Reading a minibinder's interface with TsaE, edit by edit

The target is TsaE, a bacterial protein involved in making the tRNA modification threonylcarbamoyladenosine. The site covers a face of its beta sheet, including the N-terminal strand, and extends onto nearby loops and short helices.

Target sequence: MTIVVKNLENEQATVAMGQLIAQHISPPLTVFLTGDLGAGKTTLSRGIIQSLGHKGAVKSPTYTLVEPYELNGFDVYHFDLYRLADPEELEFMGIRDYFNPTSICLVEWPEHGQGLLPQADLHLHLHYKDDQREIEVNALSAAGQTILTKLK

The starting design, a 66-residue minibinder with two helices: MTEEERLTERHAVAFREAMRLRYLIVRAERRGLGPGDAEYRRLEDRLAEVERRLDRLRDRLRRVQQ

A model of the two together, with the target as the first chain:
Amino acid sequence: MTIVVKNLENEQATVAMGQLIAQHISPPLTVFLTGDLGAGKTTLSRGIIQSLGHKGAVKSPTYTLVEPYELNGFDVYHFDLYRLADPEELEFMGIRDYFNPTSICLVEWPEHGQGLLPQADLHLHLHYKDDQREIEVNALSAAGQTILTKLK
Amino acid sequence: MTEEERLTERHAVAFREAMRLRYLIVRAERRGLGPGDAEYRRLEDRLAEVERRLDRLRDRLRRVQQ
């Protein structure tokens, strides 16, 4: 496993980090996002999704569990599992179909879906550091490692 | 082995343990456990120890990667 640690001075830096990540990713890809409430997971997801071509607002799908984005030749699925009461709900929604050769999946709060999610390629962990934020980018697969080298 | 490689390896071990503990805490919560339960507090205490180790490793990694 390989890791890069970067300081994020403000919200704009979090968006820019998402833009940088988006420049180097393509399907299939699974990205886990973890971190405390308010640490910037959705801001980072917005930077990624908008940089991949989405022209509108991006909000975390806390109540719907998943929000699809149909982009040029591939799909992005943005999950928020914070309110997931039972992992078996993922079975009912057909979660495995979202992780396919033409999709990029961004999963917030993946620990709530443990056991039914595939292995991530990248794990993005955001946390508070003094008055700012810090991101650690963990590569968990060969595809993830290739992406990570572009972020250094 | 470089310092970055050593730190990355140690971070990987600690990170995996933190994720395992977070999962166990979620499972305990689904069983109805909370801060009033010794099992739950033990998991939280272990996670706190691992998180402090990760904080130190992240600080060192950030410096080495500059």
């Amino acid at each position: 496993m390989t890791i890069v640690v970067k300081n994020l001075e403000n919200e704009q830096a979090t968006v820019a980090m998402g833009q940088l990540i988006a420049q180097h990713i393509s399907p299939p890809l699974t990205v886990f996002l973890t971190g405390d409430l308010g640490a910037g997971k959705t801001t980072l997801s917005r930077g990624i999704i908008q940089s991949l071509g989405h022209k509108g607002a991006v909000k975390s799908p806390t109540y719907t569990l998943v929000e699809p984005y149909e982009l040029n030749g591939f799909d992005v699925y943005h999950f928020d599992l914070y309110r997931l009461a039972d992992p078996e709900e993922l079975e009912f929604m057909g979660i495995r179909d979202y992780f396919n050769p033409t999709s990029i999946c961004l999963v917030e709060w993946p620990e709530h879906g443990q056991g039914l999610l595939p292995q991530a390629d990248l794990h993005l962990h955001l946390h508070y550091k003094d008055d700012q934020r810090e991101i650690e980018v963990n590569a968990l697969s060969a595809a993830g490692q290739t992406i990570l080298t572009k972020l250094k | 082995m470089t310092e970055e490689e050593r730190l990355t390896e140690r971070h990987a071990v600690a990170f995996r343990e933190a994720m395992r503990l977070r999962y166990l805490i979620v499972r305990a919560e689904r069983r109805g456990l909370g801060p009033g339960d010794a099992e739950y507090r033990r998991l939280e205490d272990r996670l706190a120890e691992v998180e402090r180790r990760l904080d130190r490793l992240r600080d060192r990694l950030r410096r080495v990667q500059q």

Every structure and binding effect here comes from computed models of the complex, and none is measured. Each mutant is made from the baseline, meaning the best design so far, and compared with it. Edits are always in the binder, and target residues are labelled as such.

The first mutant is R30M+R62E. R30 hydrogen-bonds to the target backbone at L84, A85 and H112 and rests on target P87, while R62 touches target V5 and forms a salt bridge with target E134. Versus the baseline, this variant is probably a much weaker binder. It has no reliable modelled placement. Methionine cannot donate arginine's hydrogen bonds and glutamate may repel target E134, so either edit could be responsible.

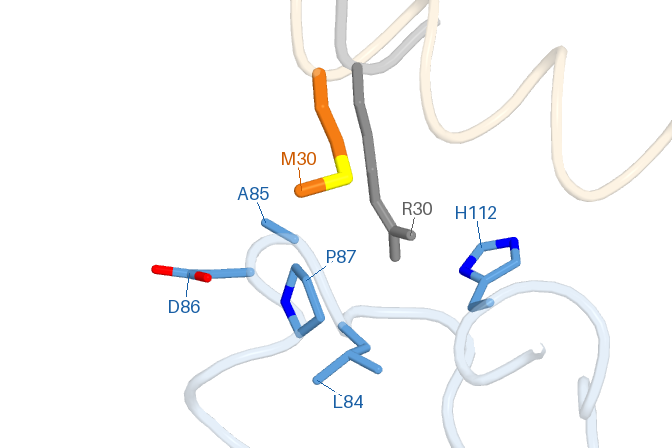
R30M near target L84, A85, P87 and H112, with the old side chain gray, the new one orange and target residues blue. Each close-up shows one of several predicted models, with close polar atoms joined by dashes; a bond that most other predictions lack is treated as absent in the text.

In T8Y+R58Q, the original T8 lies against target I3, and R58 hydrogen-bonds to target H127 and pairs with target E136. If these edits were made, binding would probably be severely compromised. No dependable complex emerges. Tyrosine may crowd the N-terminal strand and glutamine gives up the charge pair, but the two effects can't be separated.

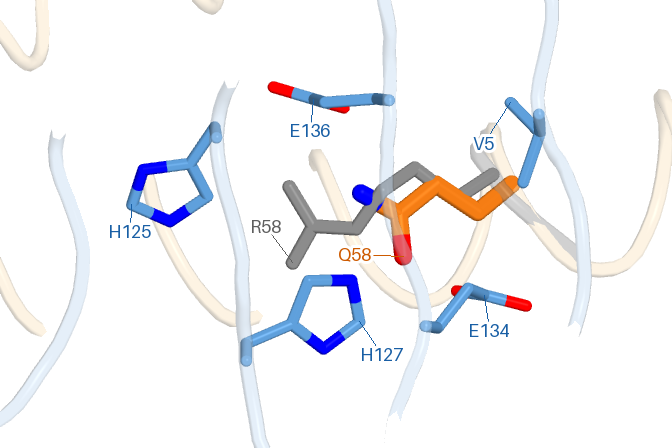
R58Q laid onto the earlier design's pose, beside target V5, H127, E134 and E136.

F15Q replaces a ring that sits against target H123, H125 and E136. If it is introduced, binding is predicted to weaken sharply. The binder's position becomes uncertain, which suggests that a flexible, polar amide cannot stand in for a broad hydrophobic face on this part of the sheet.

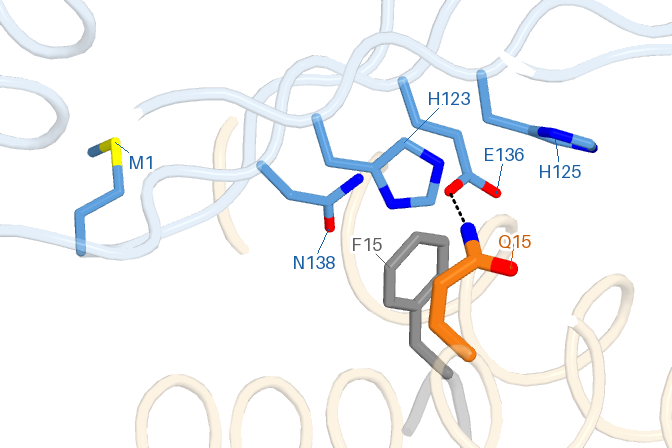
F15Q with target H123, H125, E136 and N138.

D59T+Q65I alters the second helix, where D59 forms a salt bridge with target K129 and Q65 hydrogen-bonds to the target backbone at I3 and V5. Relative to the baseline, the pair is predicted to strongly disfavor complex formation. The model is too uncertain to show new contacts. Threonine lacks the charge and isoleucine's side chain cannot hydrogen-bond, so both are suspects.

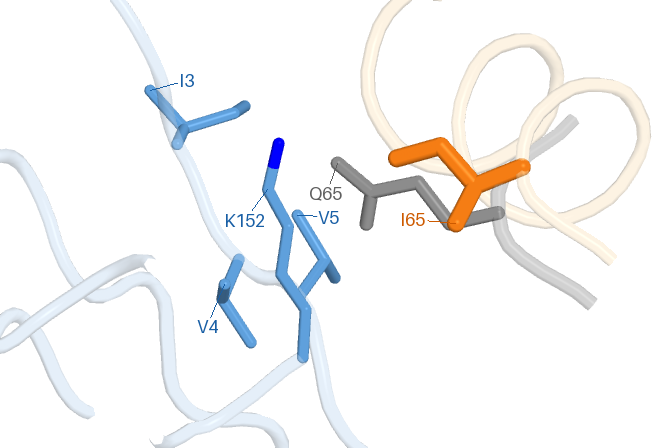
Q65I beside target I3, V4 and V5.

F15L+Q65W changes the ring lying on target H123, H125 and E136, together with the glutamine that holds the target's N-terminal strand. Following these edits, the binder is expected to bind far more weakly. It finds no convincing docking position. Leucine may cover too little of the sheet, or tryptophan may fit poorly against the strand's backbone.

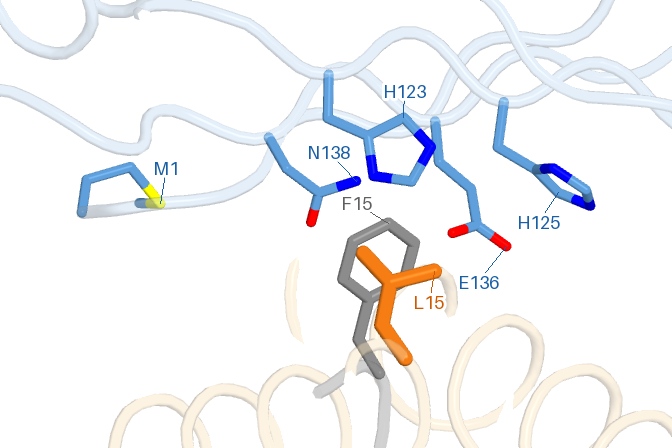
F15L among target H123, H125, E136 and N138.

In R10E+Y23E, R10 has no stable target contact and Y23 leans on target Q114. Where these edits are made, predicted affinity climbs, and the mutant becomes the baseline. E23 touches target E111 and Q114, with a backbone hydrogen bond to the latter, and binder D55 gains a salt bridge to target K129. E10 has no partner. A better fit at 23 is plausible, though the charge change at 10 could also contribute.

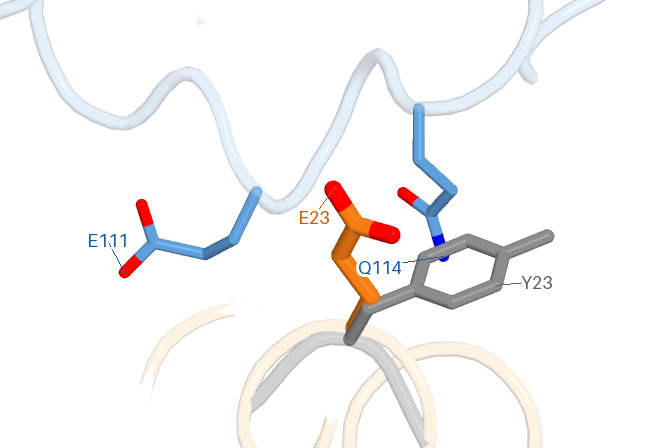
Y23E next to target E111 and Q114.

L61I reshapes a side chain resting on target I3. Versus the baseline, this variant is predicted to be the stronger binder, and it is carried forward. I61 reaches both I3 and V5 of the target, and binder A12 regains a contact with target M1 seen in the starting design. Branching closer to the backbone seems to suit this small hydrophobic patch.

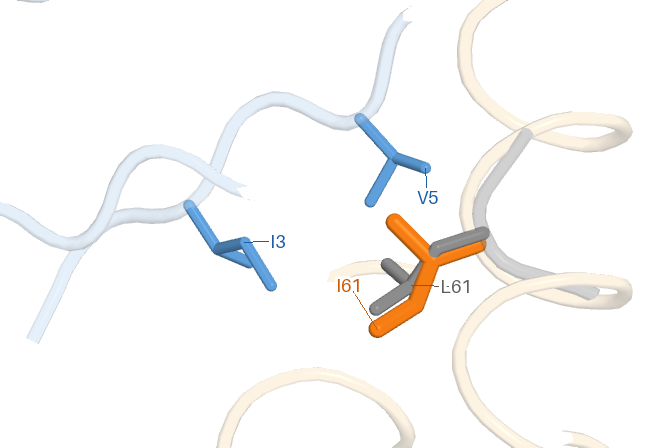
L61I against target I3 and V5.

Next is E23N+R58H. E23 contacts target E111 and Q114, while R58 now lies across target V5, H127 and E136, hydrogen-bonding to that histidine and bridging target E134 and E136. If these edits were made, predicted binding would be badly compromised. N23 keeps only target Q114. H58 hydrogen-bonds to both glutamates but loses the salt bridges and target H127. A shorter, mostly neutral residue probably serves this acidic spot poorly, though N23 may share the blame.

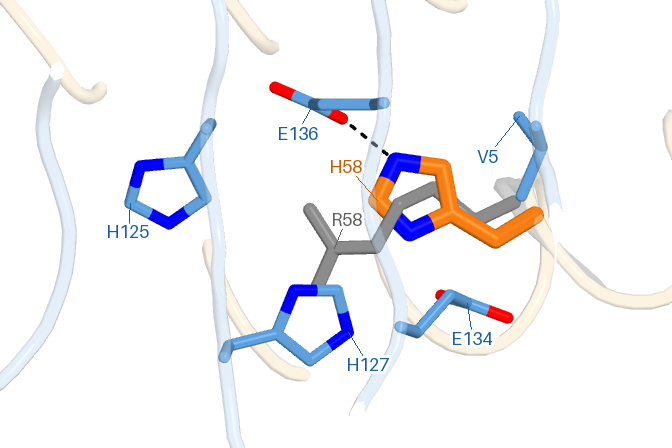
R58H with target V5, H127, E134 and E136.

R58Y changes only the arginine that links target V5, H127, E134 and E136. If it is introduced, binding is expected to weaken greatly. The complex can no longer be modelled with confidence. Tyrosine offers size and a hydroxyl, but its rigid, neutral ring presumably cannot satisfy neighboring carboxylates.

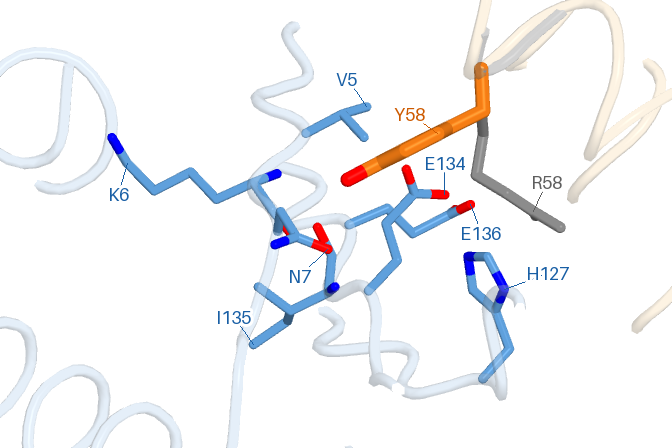
R58Y laid onto the earlier design's pose, near target V5, H127, E134 and E136.

A12S adds a hydroxyl to the alanine touching target M1. Relative to the baseline, it seems to leave modelled complex formation about the same, and it is not kept. S12 makes no lasting contact, so the touch on the target's N-terminus is probably worth little.

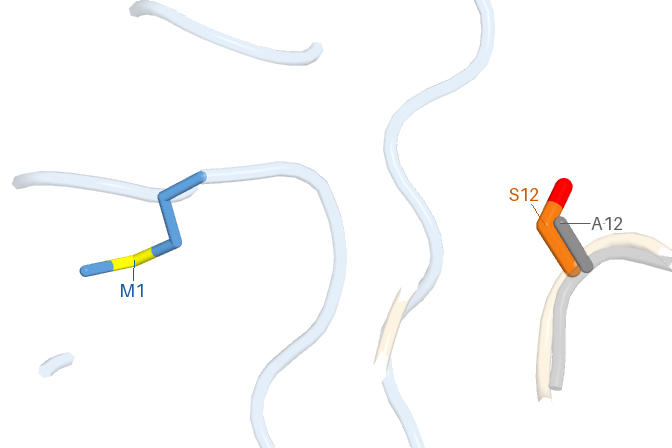
A12S near target M1.

R20A+E49R changes one residue on each helix, neither in steady contact with the target. Following these edits, the binder is predicted to bind about as strongly as before, and the baseline stays. The new residues have no target partners either, which likely explains why the charge changes are tolerated.

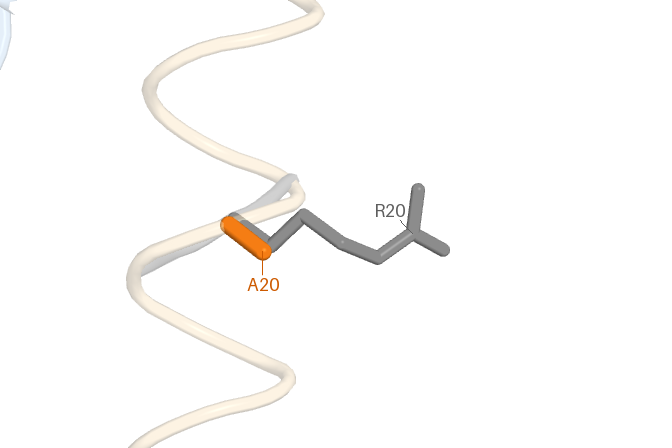
R20A, with no target residue close enough to draw.

In R30Y+D55R, R30 bonds to the target backbone at L84, A85 and H112, and D55 pairs with target K129. Where these edits are made, computed affinity slips. Y30 keeps the bond to target H112 and touches target P87 and Q114, but lets go of the L84 and A85 backbone, and R55 has no partner. Binder V26 picks up target E111 while binder A12 loses target M1. The added packing apparently cannot repay the polar contacts lost at the two positions.

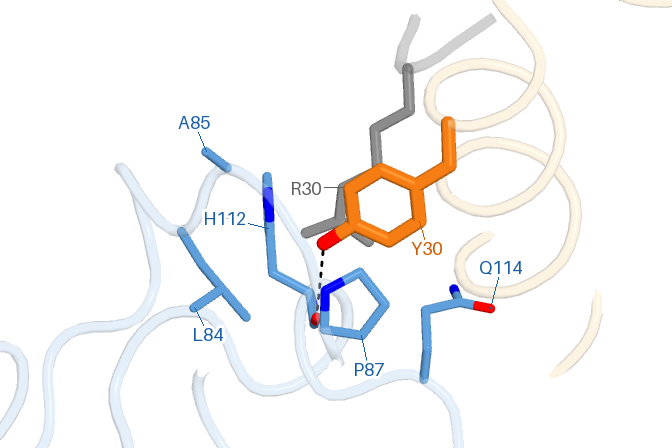
R30Y with target L84, A85, P87, H112 and Q114.

R27I+R58Q replaces R27, which hydrogen-bonds to target Q114, and the arginine bridging target E134 and E136. Versus the baseline, this variant is predicted to be much the weaker binder. I27 only grazes target Q114. Q58 hydrogen-bonds to target H127 and E136 without salt bridges, and binder H11 and F15 lose their bond and packing, respectively, to target E136. Neutral hydrogen bonds again look insufficient at 58, although I27 may also cost something.

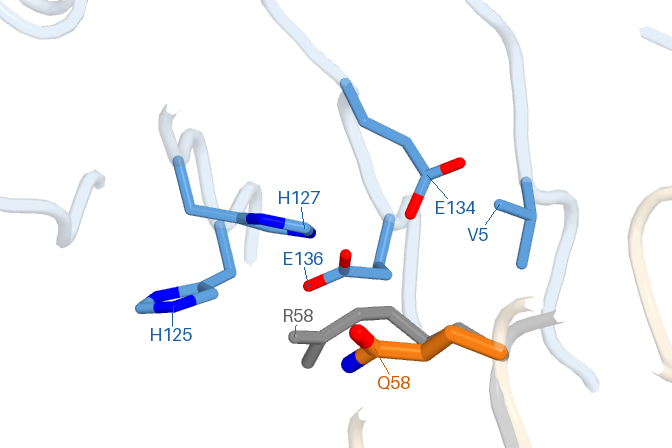
R58Q beside target V5, H127, E134 and E136.

For F15T+R62N, the baseline has F15 on target H123, E136 and N138, and R62 paired with target E134. If these edits were made, modelled binding would be heavily compromised. T15 hardly reaches the ring's partners, and N62 touches target V5 with no salt bridge. The binder's A12 and D55 also lose their partners, target M1 and K129. Threonine is probably too small, in line with the other F15 replacements, but the lost charge at 62 may matter too.

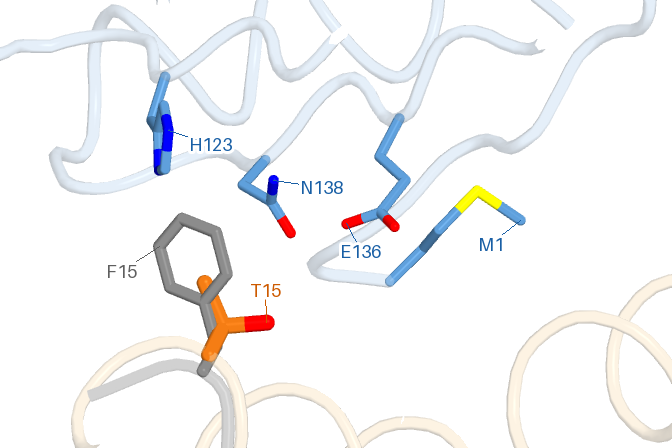
F15T facing target H123, E136 and N138.

H11M replaces a histidine that rests on target I3 and hydrogen-bonds to target E136. If it is introduced, binding is predicted to weaken drastically. No trustworthy bound arrangement remains. Methionine could supply hydrophobic contact but cannot donate a hydrogen bond, so the polar ring likely does essential work.

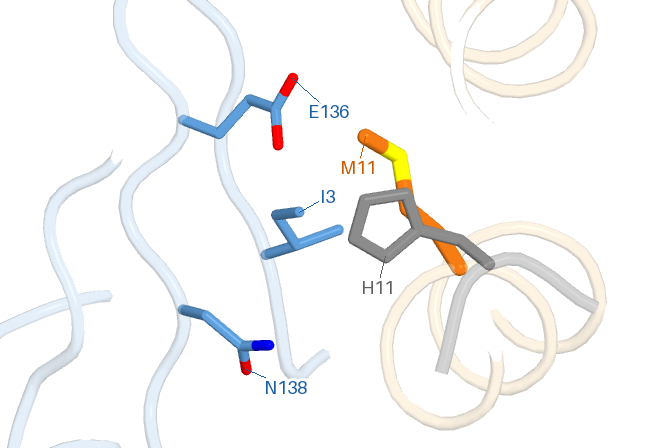
H11M near target I3, E136 and N138.

D59S removes a charge that pairs with target K129 but also sits close to the like charge of target E134. Relative to the baseline, it seems to leave predicted complex formation essentially unaffected, so D59 stays. S59 hydrogen-bonds to target K129. Weaker attraction to the lysine may be offset by less repulsion from the glutamate.

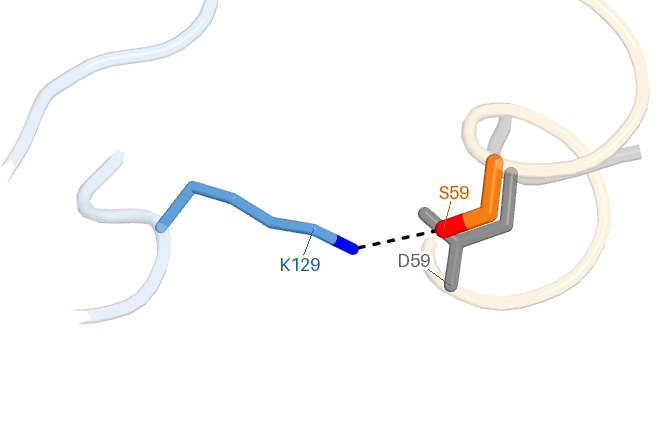
D59S beside target K129.

R58K puts a different cation in place of the arginine contacting target V5, H127, E134 and E136. Following this edit, the binder is expected to bind much more weakly. K58 keeps the salt bridges and the hydrogen bond, yet no longer lies against target H127. Binder F15 loses target E136, and binder D55 loses target K129. Charge alone appears insufficient, and arginine's flat guanidinium may also help seat the surrounding interface.

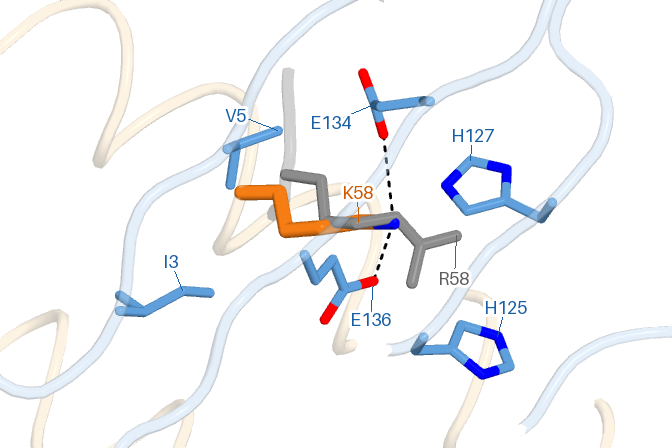
R58K among target V5, H127, E134 and E136.

V26D changes a valine nestled against target H112. Where it is made, predicted affinity falls steeply. D26 only brushes target E111 and H112, and binder R30 loses its bond to the target L84 backbone. A carboxylate is probably costly to bury here, especially near target E111, and the disturbance seems to reach the next helical turn.

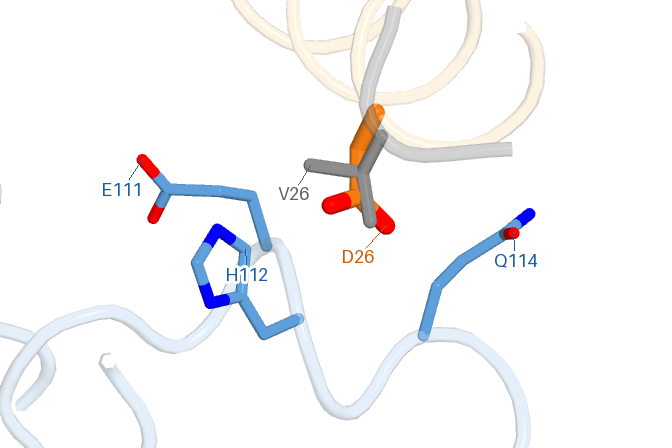
V26D with target E111, H112 and Q114.

L24A trims a leucine that has no consistent target contact. Versus the baseline, this variant is predicted to be the stronger binder, and it is kept. A24 has no target partner either, but binder M19 gains target P110 and E111, binder V26 gains target E111, and binder A12 loses target M1. Direct contacts at 24 don't explain the result, though the smaller residue may let the first helix settle differently.

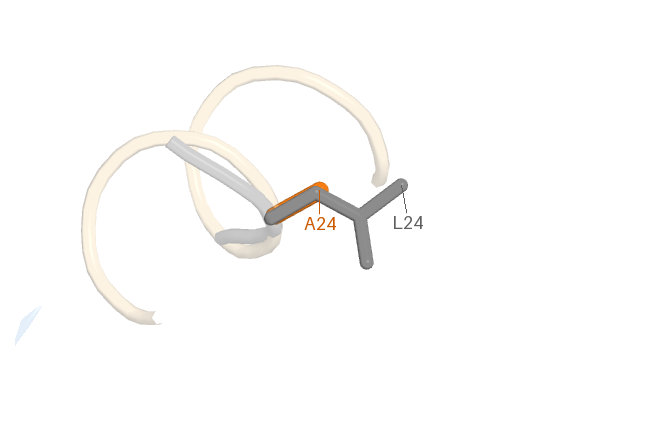
L24A, with no target residue near enough to show.

The best design is R10E+Y23E+L24A+L61I. It is predicted to bind far better than the starting design, and its interface is modelled with confidence.

Its sequence: MTEEERLTEEHAVAFREAMRLREAIVRAERRGLGPGDAEYRRLEDRLAEVERRLDRLRDRIRRVQQ

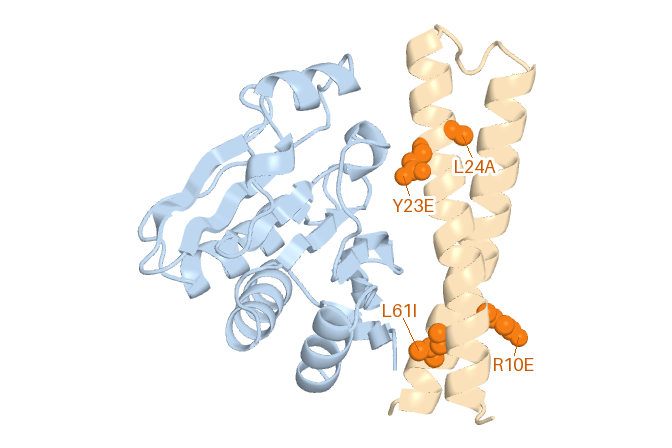
The whole final complex, with the target pale blue, the binder pale orange and side chains that differ from the start as orange spheres.

On the target's sheet, the predictions favor three binder residues gathered around target E136. Position 58 wants arginine, which also engages target H127 and E134, and even lysine is a poor substitute. Position 11 wants histidine's mix of packing and hydrogen bonding, and position 15 wants phenylalanine's broad ring over target H123 and N138. Each is supported by an edit made alone, as is the preference for isoleucine over leucine at 61, beside target I3.

At the other end of the site, the predictions favor a hydrophobic valine at binder position 26 against target H112, and alanine over leucine at 24, probably for indirect reasons. The binder's R30 on the target backbone, E23 and R27 by target Q114, R62 by target E134 and Q65 on the N-terminal strand all look useful, but they are only ever edited in pairs, so their individual value is uncertain.

The models tolerate serine at binder positions 12 and 59, and the paired charge changes at 20 and 49. They argue against replacing R58, shrinking F15, removing the hydrogen-bond donor at 11 or putting an acid at 26.